The target is a DUF5655 domain-containing protein, possibly one domain of it: MSEELSDFFALPPFKADEALVKLRRDLRELKPLAEKGTGELVRFEWKGLPVIELSLQAGDKPALAVSLAKKPSQRPDWLKQTLSSSADVRKWLDELKRSLKRWDDED

The starting antibody Fv, with heavy (HC) and light (LC) chains each numbered sequentially, is: VH: EVQLVESGGGLVQPGRSLRLSCAASGFTFGDYSMHWVRQVPGKGLEWVSGILDFSDYTGYVKSVKGRFTISRDNAKNSLYLQMNSLRAEDTALYYCVKIDFWAVRDDDFGSWGQGTLVTVSS VL: DIQMTQSPSTLSASVGDRVTITCRASQSDYSGLAWYQQKPGKAPKFLIYKDSDLQRGTPSRFSGSGDGTEFSLTISSLQPDDFATYYCLEDGEPYLTFGQGTKVEIK

Here is the predicted structure of the unmutated complex.
């Protein structure tokens, strides 16, 4: 029965809405990030400056739309990406953690 | 002080059932993926089953699929493994393992329990 | 099937030696590779994750590296507490794939 074989050798489908819920929980653990605002656009600030924006992206294939500030500022230059797999999320989180370390060192 | 305490192991005859439990404390249980990993004494480790923290996905190694069922109860901070139709090759020390699925947290990738022994013998 | 192949199977060394254990896999860079230590009668303990990041409590004499298919764990100066079996682990969603282990024994 081939359909049950997928549990070990196939990746689960990427469910962007579930991934967004988990990503928000995980980001709340990364000091000094603070979640701000309400509504469908999820925002995080670093020491009062906007650095992260997250939302669900509509289209043929659901994905996360993410923006990461190049440098903390009131109106930052944004690095924008679309995340469509757990591997994409892991890679983006690595970049975020490098940015958090760099910003802390430069402060 | 993360603690993962497995229980429910024992000696059983082939074809019987056991239910393993893992009581967790010292961390936010619902934020971690959880796994059962087994080890035959003197041998290496084998992943048995996993359950994600953020979806309803569960996975099983081929040899236990259809016989074992993993589940979790986040309100009770507990992980379970229902083991049906046990075979001699299921004899092993069963570990409960927590893992930060996206490896987000600094220096805290995961932890292991001490294990509970399952012996399947005539 | 994805397999993790460790070498050597057994390594004899003296206190103070530099030891290197290797692990070969066909895997995505996005999964990352972990190393853990196990002593007889004890539960495993994570040492390194994401190829080179130290788990809390891992001494700085441990280091890891990898190029996506070839990975290594190095102990810069072997201590008496380091005689144990070491395993590599590939974290592929949602499953785990283990190497067969390398036993580090006193010479």
């Amino acid at each position: 029965m081939s359909e049950e074989l997928s549990d070990f050798f196939a990746l689960p489908p990427f469910k962007a809405d579930e991934a967004l819920v988990k990503l928000r929980r995980d980001l709340r653990e990364l000091k000094p990030l603070a979640e701000k605002g309400t509504g469908e656009l999820v925002r995080f600030e670093w020491k009062g400056l906007p650095v992260i924006e997250l939302s669900l992206q509509a289209g043929d294939k659901p994905a996360l739309a993410v923006s990461l500030a190049k440098k903390p500022s009131q109106r930052p230059d944004w690095l924008k990406q679309t995340l469509s797999s757990s591997a994409d999320v892991r890679k983006w989180l690595d970049e975020l953690k490098r940015s958090l370390k760099r910003w802390d060192d430069e402060d | 002080e993360v603690q993962l305490v497995e229980s429910g192991g024992g000696l059983v005859q082939p074809g019987r059932s056991l239910r393993l439990s893992c009581a967790a404390s010292g961390f936010t249980f619902g934020d971690y993926s959880m796994h059962w990993v087994r080890q035959v004494p003197g041998k290496g480790l084998e992943w048995v089953s996993g359950i994600l923290d953020f979806s309803d996905y569960t996975g099983y190694v081929k040899s236990v699929k259809g016989r074992f069922t993993i589940s979790r109860d986040n309100a009770k901070n507990s992980l379970y493994l229902q083991m049906n139709s046990l075979r001699a090759e299921d004899t092993a020390l069963y570990y409960c393992v927590k893992i930060d699925f996206w490896a987000v947290r600094d220096d805290d990738f995961g932890s292991w329990g001490q294990g509970t022994l399952v012996t399947v013998s005539s | 099937d994805i397999q993790m192949t460790q070498s050597p199977s057994t390594l004899s060394a003296s206190v103070g030696d530099r030891v290197t254990i290797t692990c070969r896999a066909s895997q995505s860079d996005y999964s990352g590779l972990a190393w853990y230590q196990q002593k007889p009668g004890k539960a495993p303990k994570f040492l390194i994750y994401k190829d080179s990041d130290l788990q809390r409590g891992t001494p700085s004499r441990f280091s890891g590296s990898g190029d996506g298919t070839e990975f290594s764990l190095t102990i810069s100066s072997l201590q008496p507490d380091d005689f144990a079996t070491y395993y590599c682990l590939e974290d592929g969603e949602p499953y785990l794939t283990f190497g067969q282990g390398t036993k580090v024994e006193i010479k």

All structures and binding outcomes here come from a prediction model rather than from measurement.

With HC G30Q + HC F54T, predicted binding comes out far weaker than for the starting template. There, the HC G30 backbone hydrogen-bonds to target R25, and HC F54 lies against target E18 and K22. Threonine would cover less of those long side chains, but the variant has no reliable pose to confirm this.

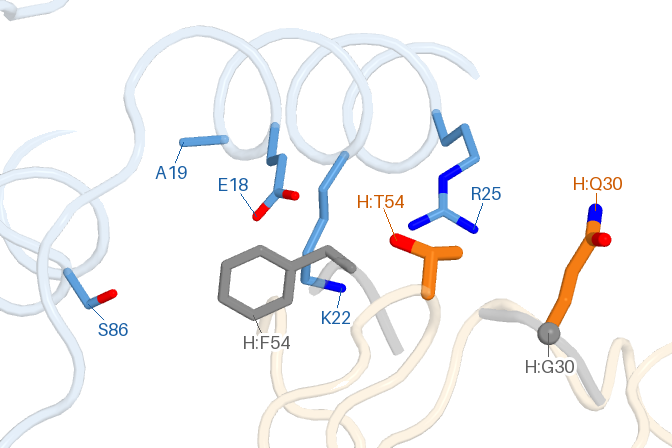
HC G30Q + HC F54T on the template's pose near target E18, K22 and R25, with old side chains gray, new ones orange and target residues blue. Each close-up shows one of several predicted models, with close polar atoms joined by dashes; a bond that most other predictions lack is treated as absent in the text.

Against the template, HC D31Y + HC S55G is predicted to leave binding about unchanged, so the template stays. HC D31 pairs with target R25 but sits near the like-charged E29. In a different pose, tyrosine packs against and hydrogen-bonds to target K22 and R25, perhaps a fair exchange for the salt bridge. HC position 55 only grazes the target either way.

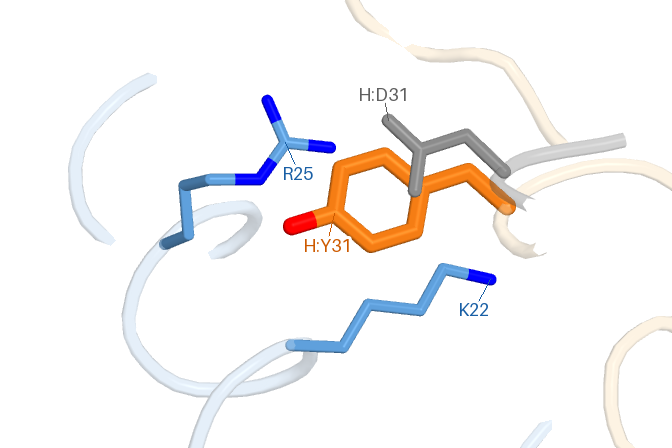
HC D31Y by target K22 and R25, with the old binder laid onto the new pose.

Of the template and HC W102Y + HC R105P, the better predicted binder is the template, by far. HC W102 nestles among target A19, K22, L23, V89, R90 and L93, while HC R105 pairs with target D26. No dependable pose emerges, but a smaller ring, a lost charge and proline's backbone constraint could all contribute.

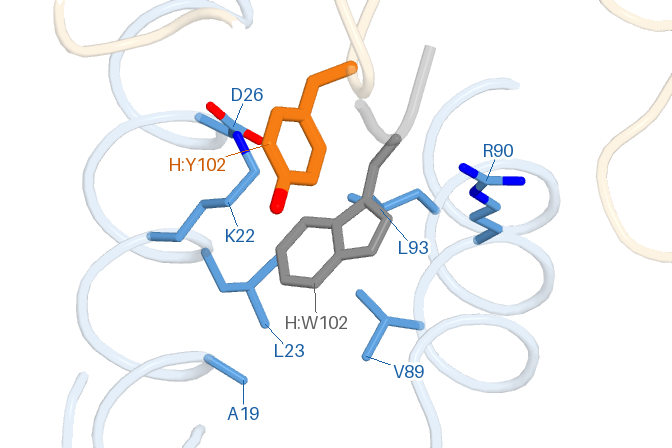
HC W102Y on the template's pose, amid target K22, L23, V89 and L93.

With HC G30D + LC E93A, computed binding is weaker. Alanine shortens a side chain that rested on target L11, and aspartate restricts the glycine backbone that bonded to target R25. The variant's placement is too uncertain to separate these effects.

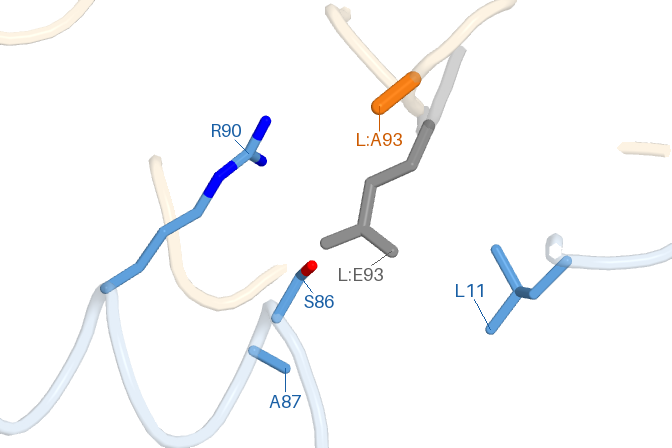
LC E93A on the template's pose, near target L11 and R90.

HC F54L + HC W102Y is predicted to make a poorer binder than the template. Both mutations shrink aromatics that pack on target K22, which suggests that broad rings suit this surface, though the new contacts cannot be modelled with confidence.

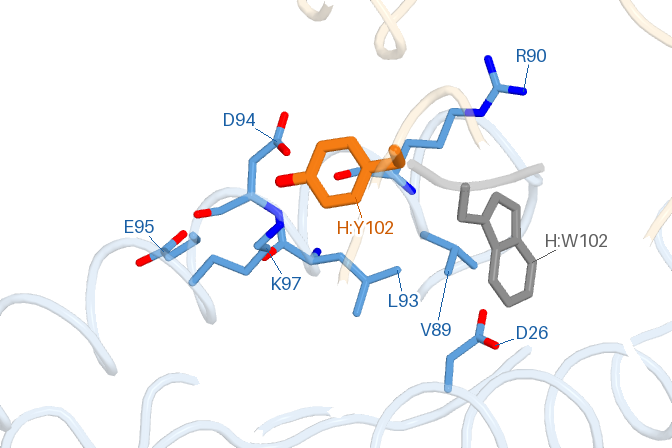
HC W102Y on the template's pose, near target V89, R90 and L93.

Between the template and HC D53E, the predictions strongly favor the variant, which becomes the template. The aspartate formed salt bridges with target K22 and R25. Glutamate, one methylene longer, instead packs against and hydrogen-bonds to target S86 as the pose shifts. HC D31 now rests on target K22, while HC F54 gains packing on target F14 and a backbone-to-backbone hydrogen bond with K15. This reseating apparently outweighs the loss of light-chain contacts with target F8 and L11, and of the HC V104 backbone bond to target K97.

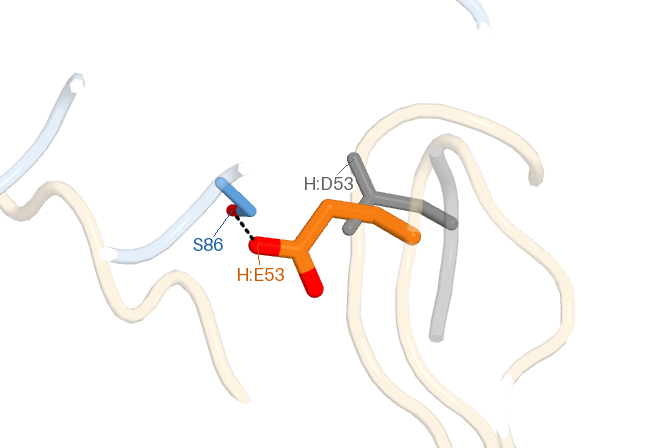
HC D53E by target S86, with the old binder laid onto the new pose.

With LC L33V, predicted binding is about equal to the template's, and the leucine stays. Neither side chain makes steady contact with the target, which probably explains the indifference.

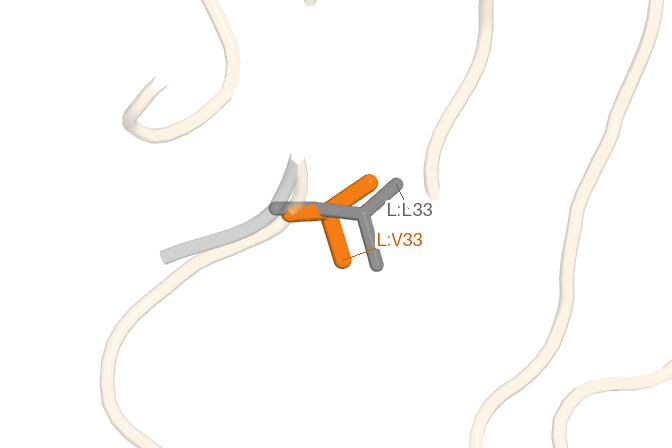
LC L33V, with no target residue close enough to draw.

Against the template, HC S55I + HC D100S is expected to bind much more poorly. HC S55 skims target P12, P13 and K15, where isoleucine might be crowded, and serine at HC 100 cannot keep the salt bridge to target K22. Without a trustworthy pose, either explanation is tentative.

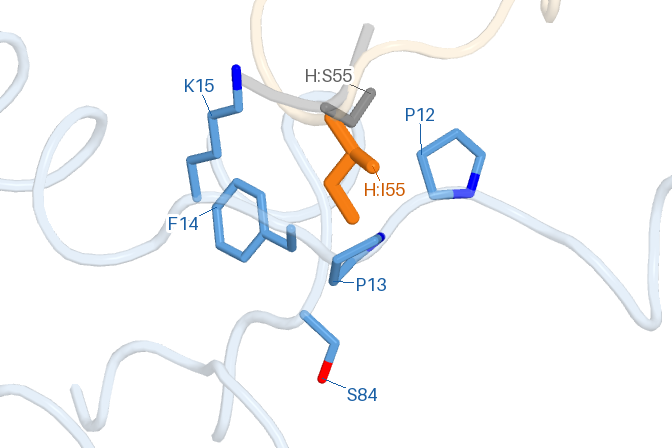
HC S55I on the template's pose, beside target P12, P13 and K15.

Of the template and HC F101Y + LC Y30R, the better predicted binder is the variant, and both mutations carry forward. HC F101 packed on target R90, and tyrosine extends that contact to A87. LC position 30 goes from brushing target D94 to brushing R90. The broader packing is a plausible cause, but this design cannot apportion the credit.

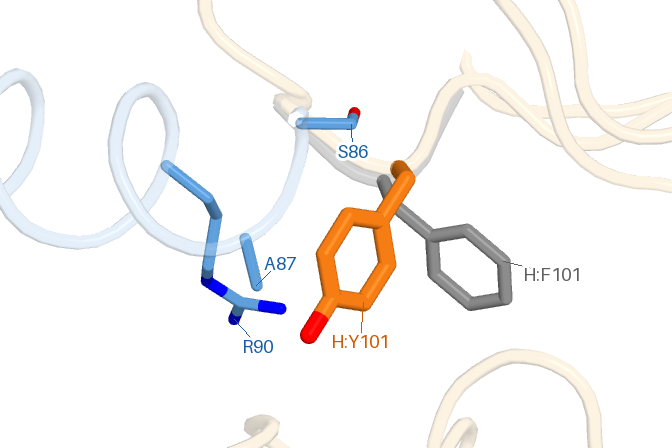
HC F101Y beside target S86, A87 and R90.

With HC D100Y, modelled binding falls far below the new template's. Tyrosine packs on target R90 and removes a like-charge approach to D26, but gives up the salt bridge to K22. HC Y101 also loses target A87. Added contacts from HC W102 and LC S31 do not appear to compensate, suggesting that the acid matters here.

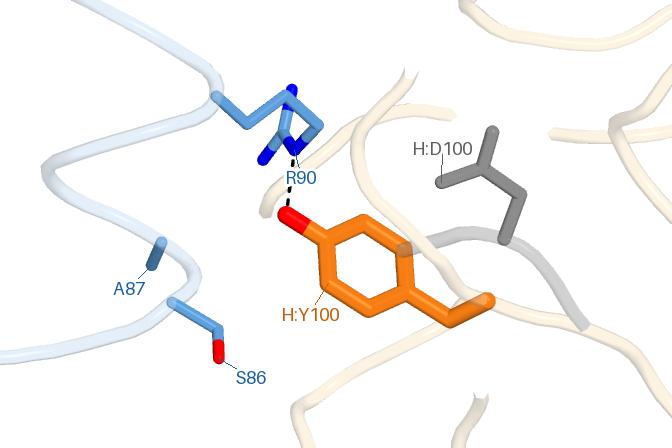
HC D100Y near target S86, A87 and R90, with the old binder laid onto the new pose.

LC K50F is predicted to leave a poorer binder than the template. The lysine pairs with target D94, although it lies near the positive R90 and K97. Phenylalanine packs on R90, and HC Y32 picks up target K22, yet the salt bridge seems worth more than these gains and the relief from repulsion.

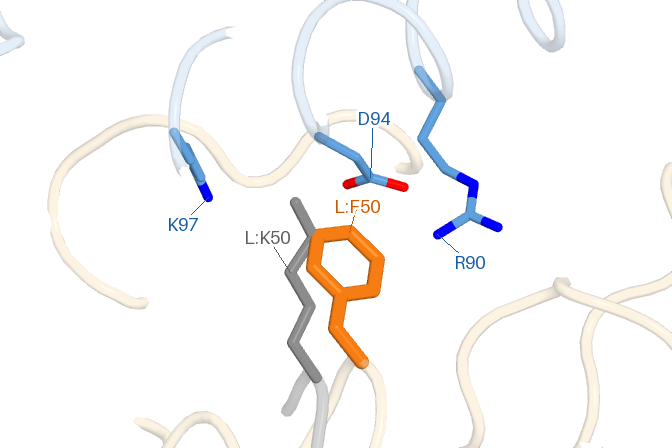
LC K50F among target R90, D94 and K97.

Between the template and HC F54Y, the template is computed to bind far better. Tyrosine keeps the packing on target F14, E18, A19 and K22 and the backbone bond to K15, so local contacts do not explain the drop. Elsewhere, HC Y32 gains target K22 while HC Y101 loses A87 and R90, hinting that the hydroxyl disturbs how the loops sit together.

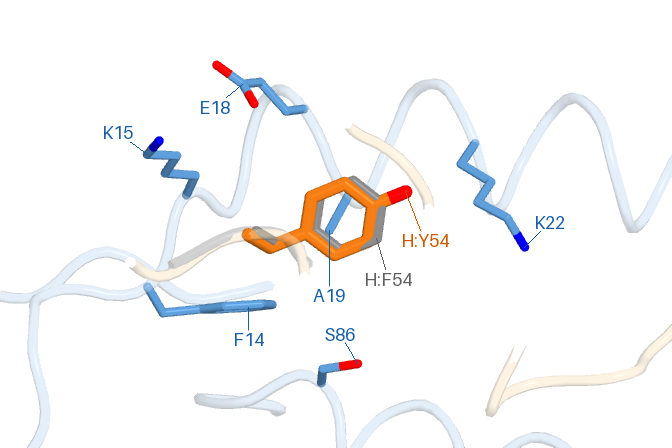
HC F54Y against target F14, K15, E18, A19 and K22.

With HC R105Y, predicted binding comes out weaker. Arginine pairs with target D26 and packs on E29, despite the nearby R25. Tyrosine hydrogen-bonds to D26 and covers D26, E29 and L30, but a neutral ring probably suits this acidic patch less well. LC D53 gains a salt bridge to target K97, while HC Y101 loses target A87 and HC V104 loses D26.

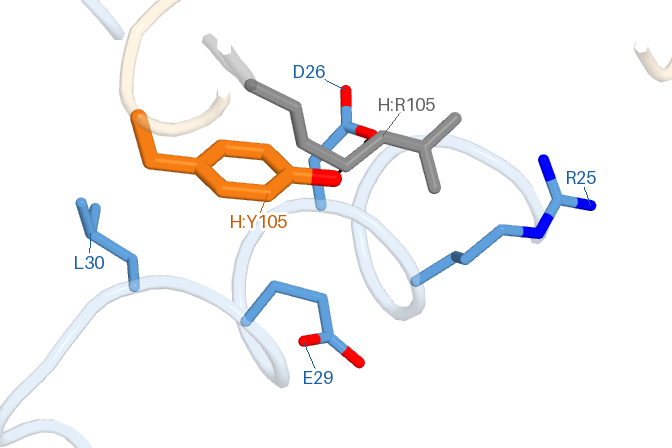
HC R105Y beside target R25, D26, E29 and L30.

Against the template, HC D31E + HC F54G is predicted to be a much poorer binder, with no convincing pose. Glutamate preserves the charge that paired with target R25, though at a different reach. Glycine removes the whole ring from target F14, E18, A19 and K22, which looks the likelier cost.

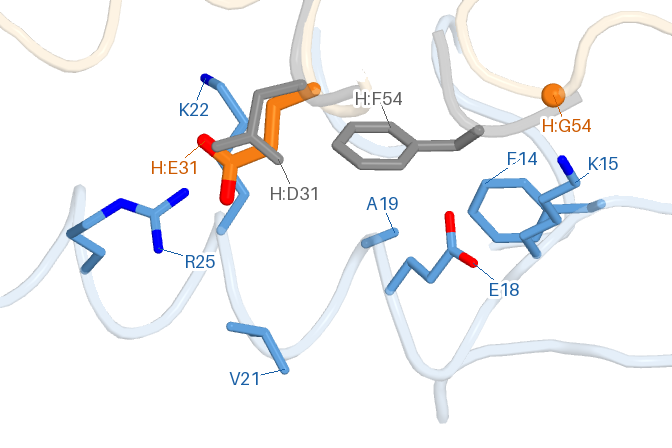
HC D31E + HC F54G on the template's pose, near target F14, E18, K22 and R25.

Of the template and HC W102F + HC R105L, the template is much the better predicted binder. Phenylalanine holds target K22, L23, V89 and L93, but loses A19, R90 and the tryptophan's hydrogen bonds to S86. Leucine touches target E29 and L30 but cannot pair with D26. HC E53 also loses its packing on target S86, and a new salt bridge from LC D91 to target R90 seems insufficient to offset all this.

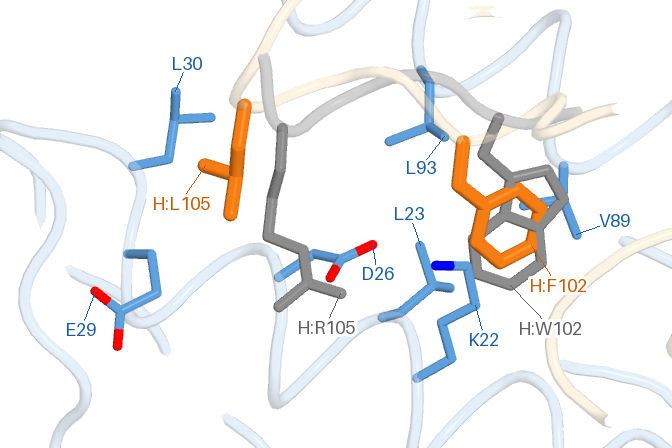
HC W102F + HC R105L with target K22, L23, D26, E29, L30, V89 and L93.

With HC F54G + HC Y101F, computed binding is far weaker, and the pose is unresolved. The pair strips away the ring beside target F14 and restores a phenylalanine that earlier packed on target R90 without A87. Glycine at HC 54 has now accompanied two large predicted losses, making it the main suspect.

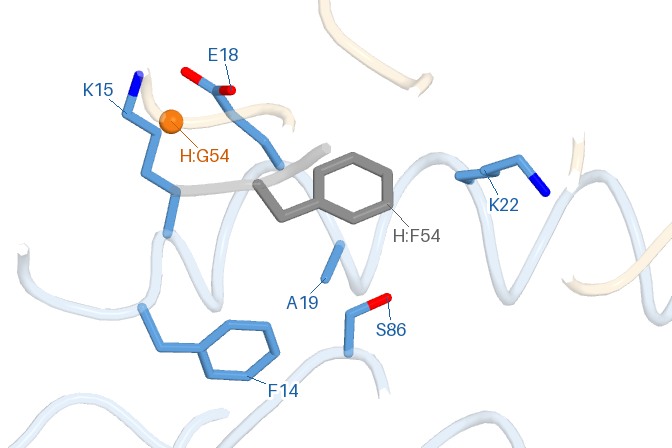
HC F54G on the template's pose, by target F14, E18, A19 and K22.

HC Y57H + HC W102I is predicted to bind far more poorly than the template. Histidine keeps the contacts with target L11 and P12. Isoleucine retains only R90 and L93 of the tryptophan's partners, adding a backbone bond to target K97. The pose shifts, and although HC E53 gains a salt bridge to target R90, HC D100 loses its own to K22. The smaller side chain at HC 102 probably fills the site poorly.

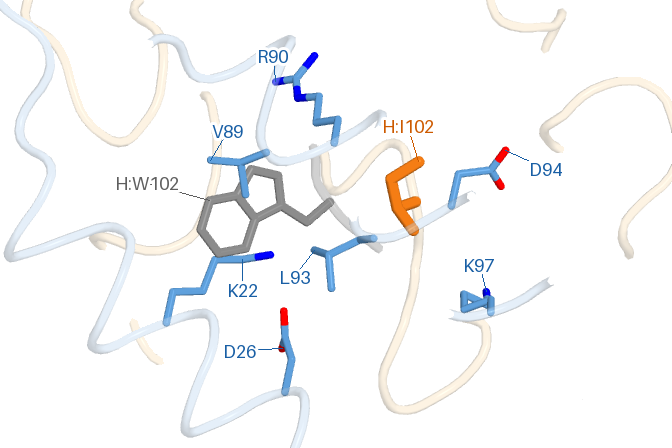
HC W102I near target K22, V89, R90, L93 and K97.

The best design overall carries HC D53E + HC F101Y + LC Y30R. It is predicted to bind far better than the start, with moderate confidence in the interface: VH: EVQLVESGGGLVQPGRSLRLSCAASGFTFGDYSMHWVRQVPGKGLEWVSGILEFSDYTGYVKSVKGRFTISRDNAKNSLYLQMNSLRAEDTALYYCVKIDYWAVRDDDFGSWGQGTLVTVSS VL: DIQMTQSPSTLSASVGDRVTITCRASQSDRSGLAWYQQKPGKAPKFLIYKDSDLQRGTPSRFSGSGDGTEFSLTISSLQPDDFATYYCLEDGEPYLTFGQGTKVEIK

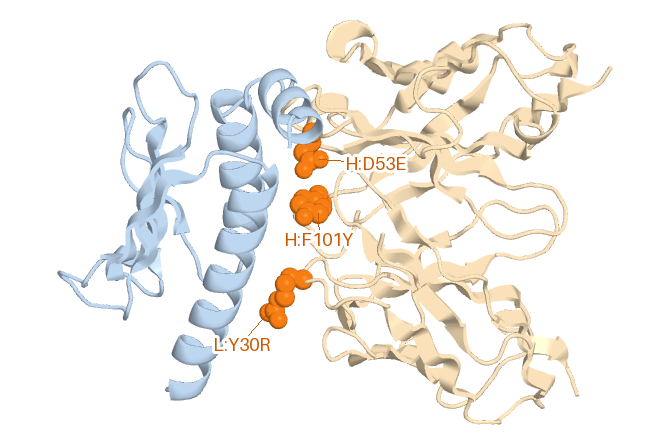
The final complex, with the target pale blue, the binder pale orange and the mutated side chains as orange spheres.

For this target, the predictions favor aromatic packing surrounded by matched polar contacts. HC W102 fills the site between the helices bearing target L23 and L93 and hydrogen-bonds to S86. Every design replacing it fares worse, though each also carries a second mutation. HC 54 is best as phenylalanine against target F14, E18, A19 and K22, where even an added hydroxyl is costly. HC Y101 covers target A87 and R90, HC Y57 covers L11 and P12, and HC V104 covers D26, L30 and L93.

Among polar positions, the clearest predicted gain comes from glutamate at HC 53, facing target S86. The models also favor an acid at HC 100 for target K22, and basic side chains at HC 105 for D26 and LC 50 for D94. HC D31 and HC D56 add salt bridges to target R25 and K15, although the first appears replaceable. The changes to avoid are shrinking the central aromatics and trading those three favored charges for rings, even where a like charge nearby makes the swap look attractive.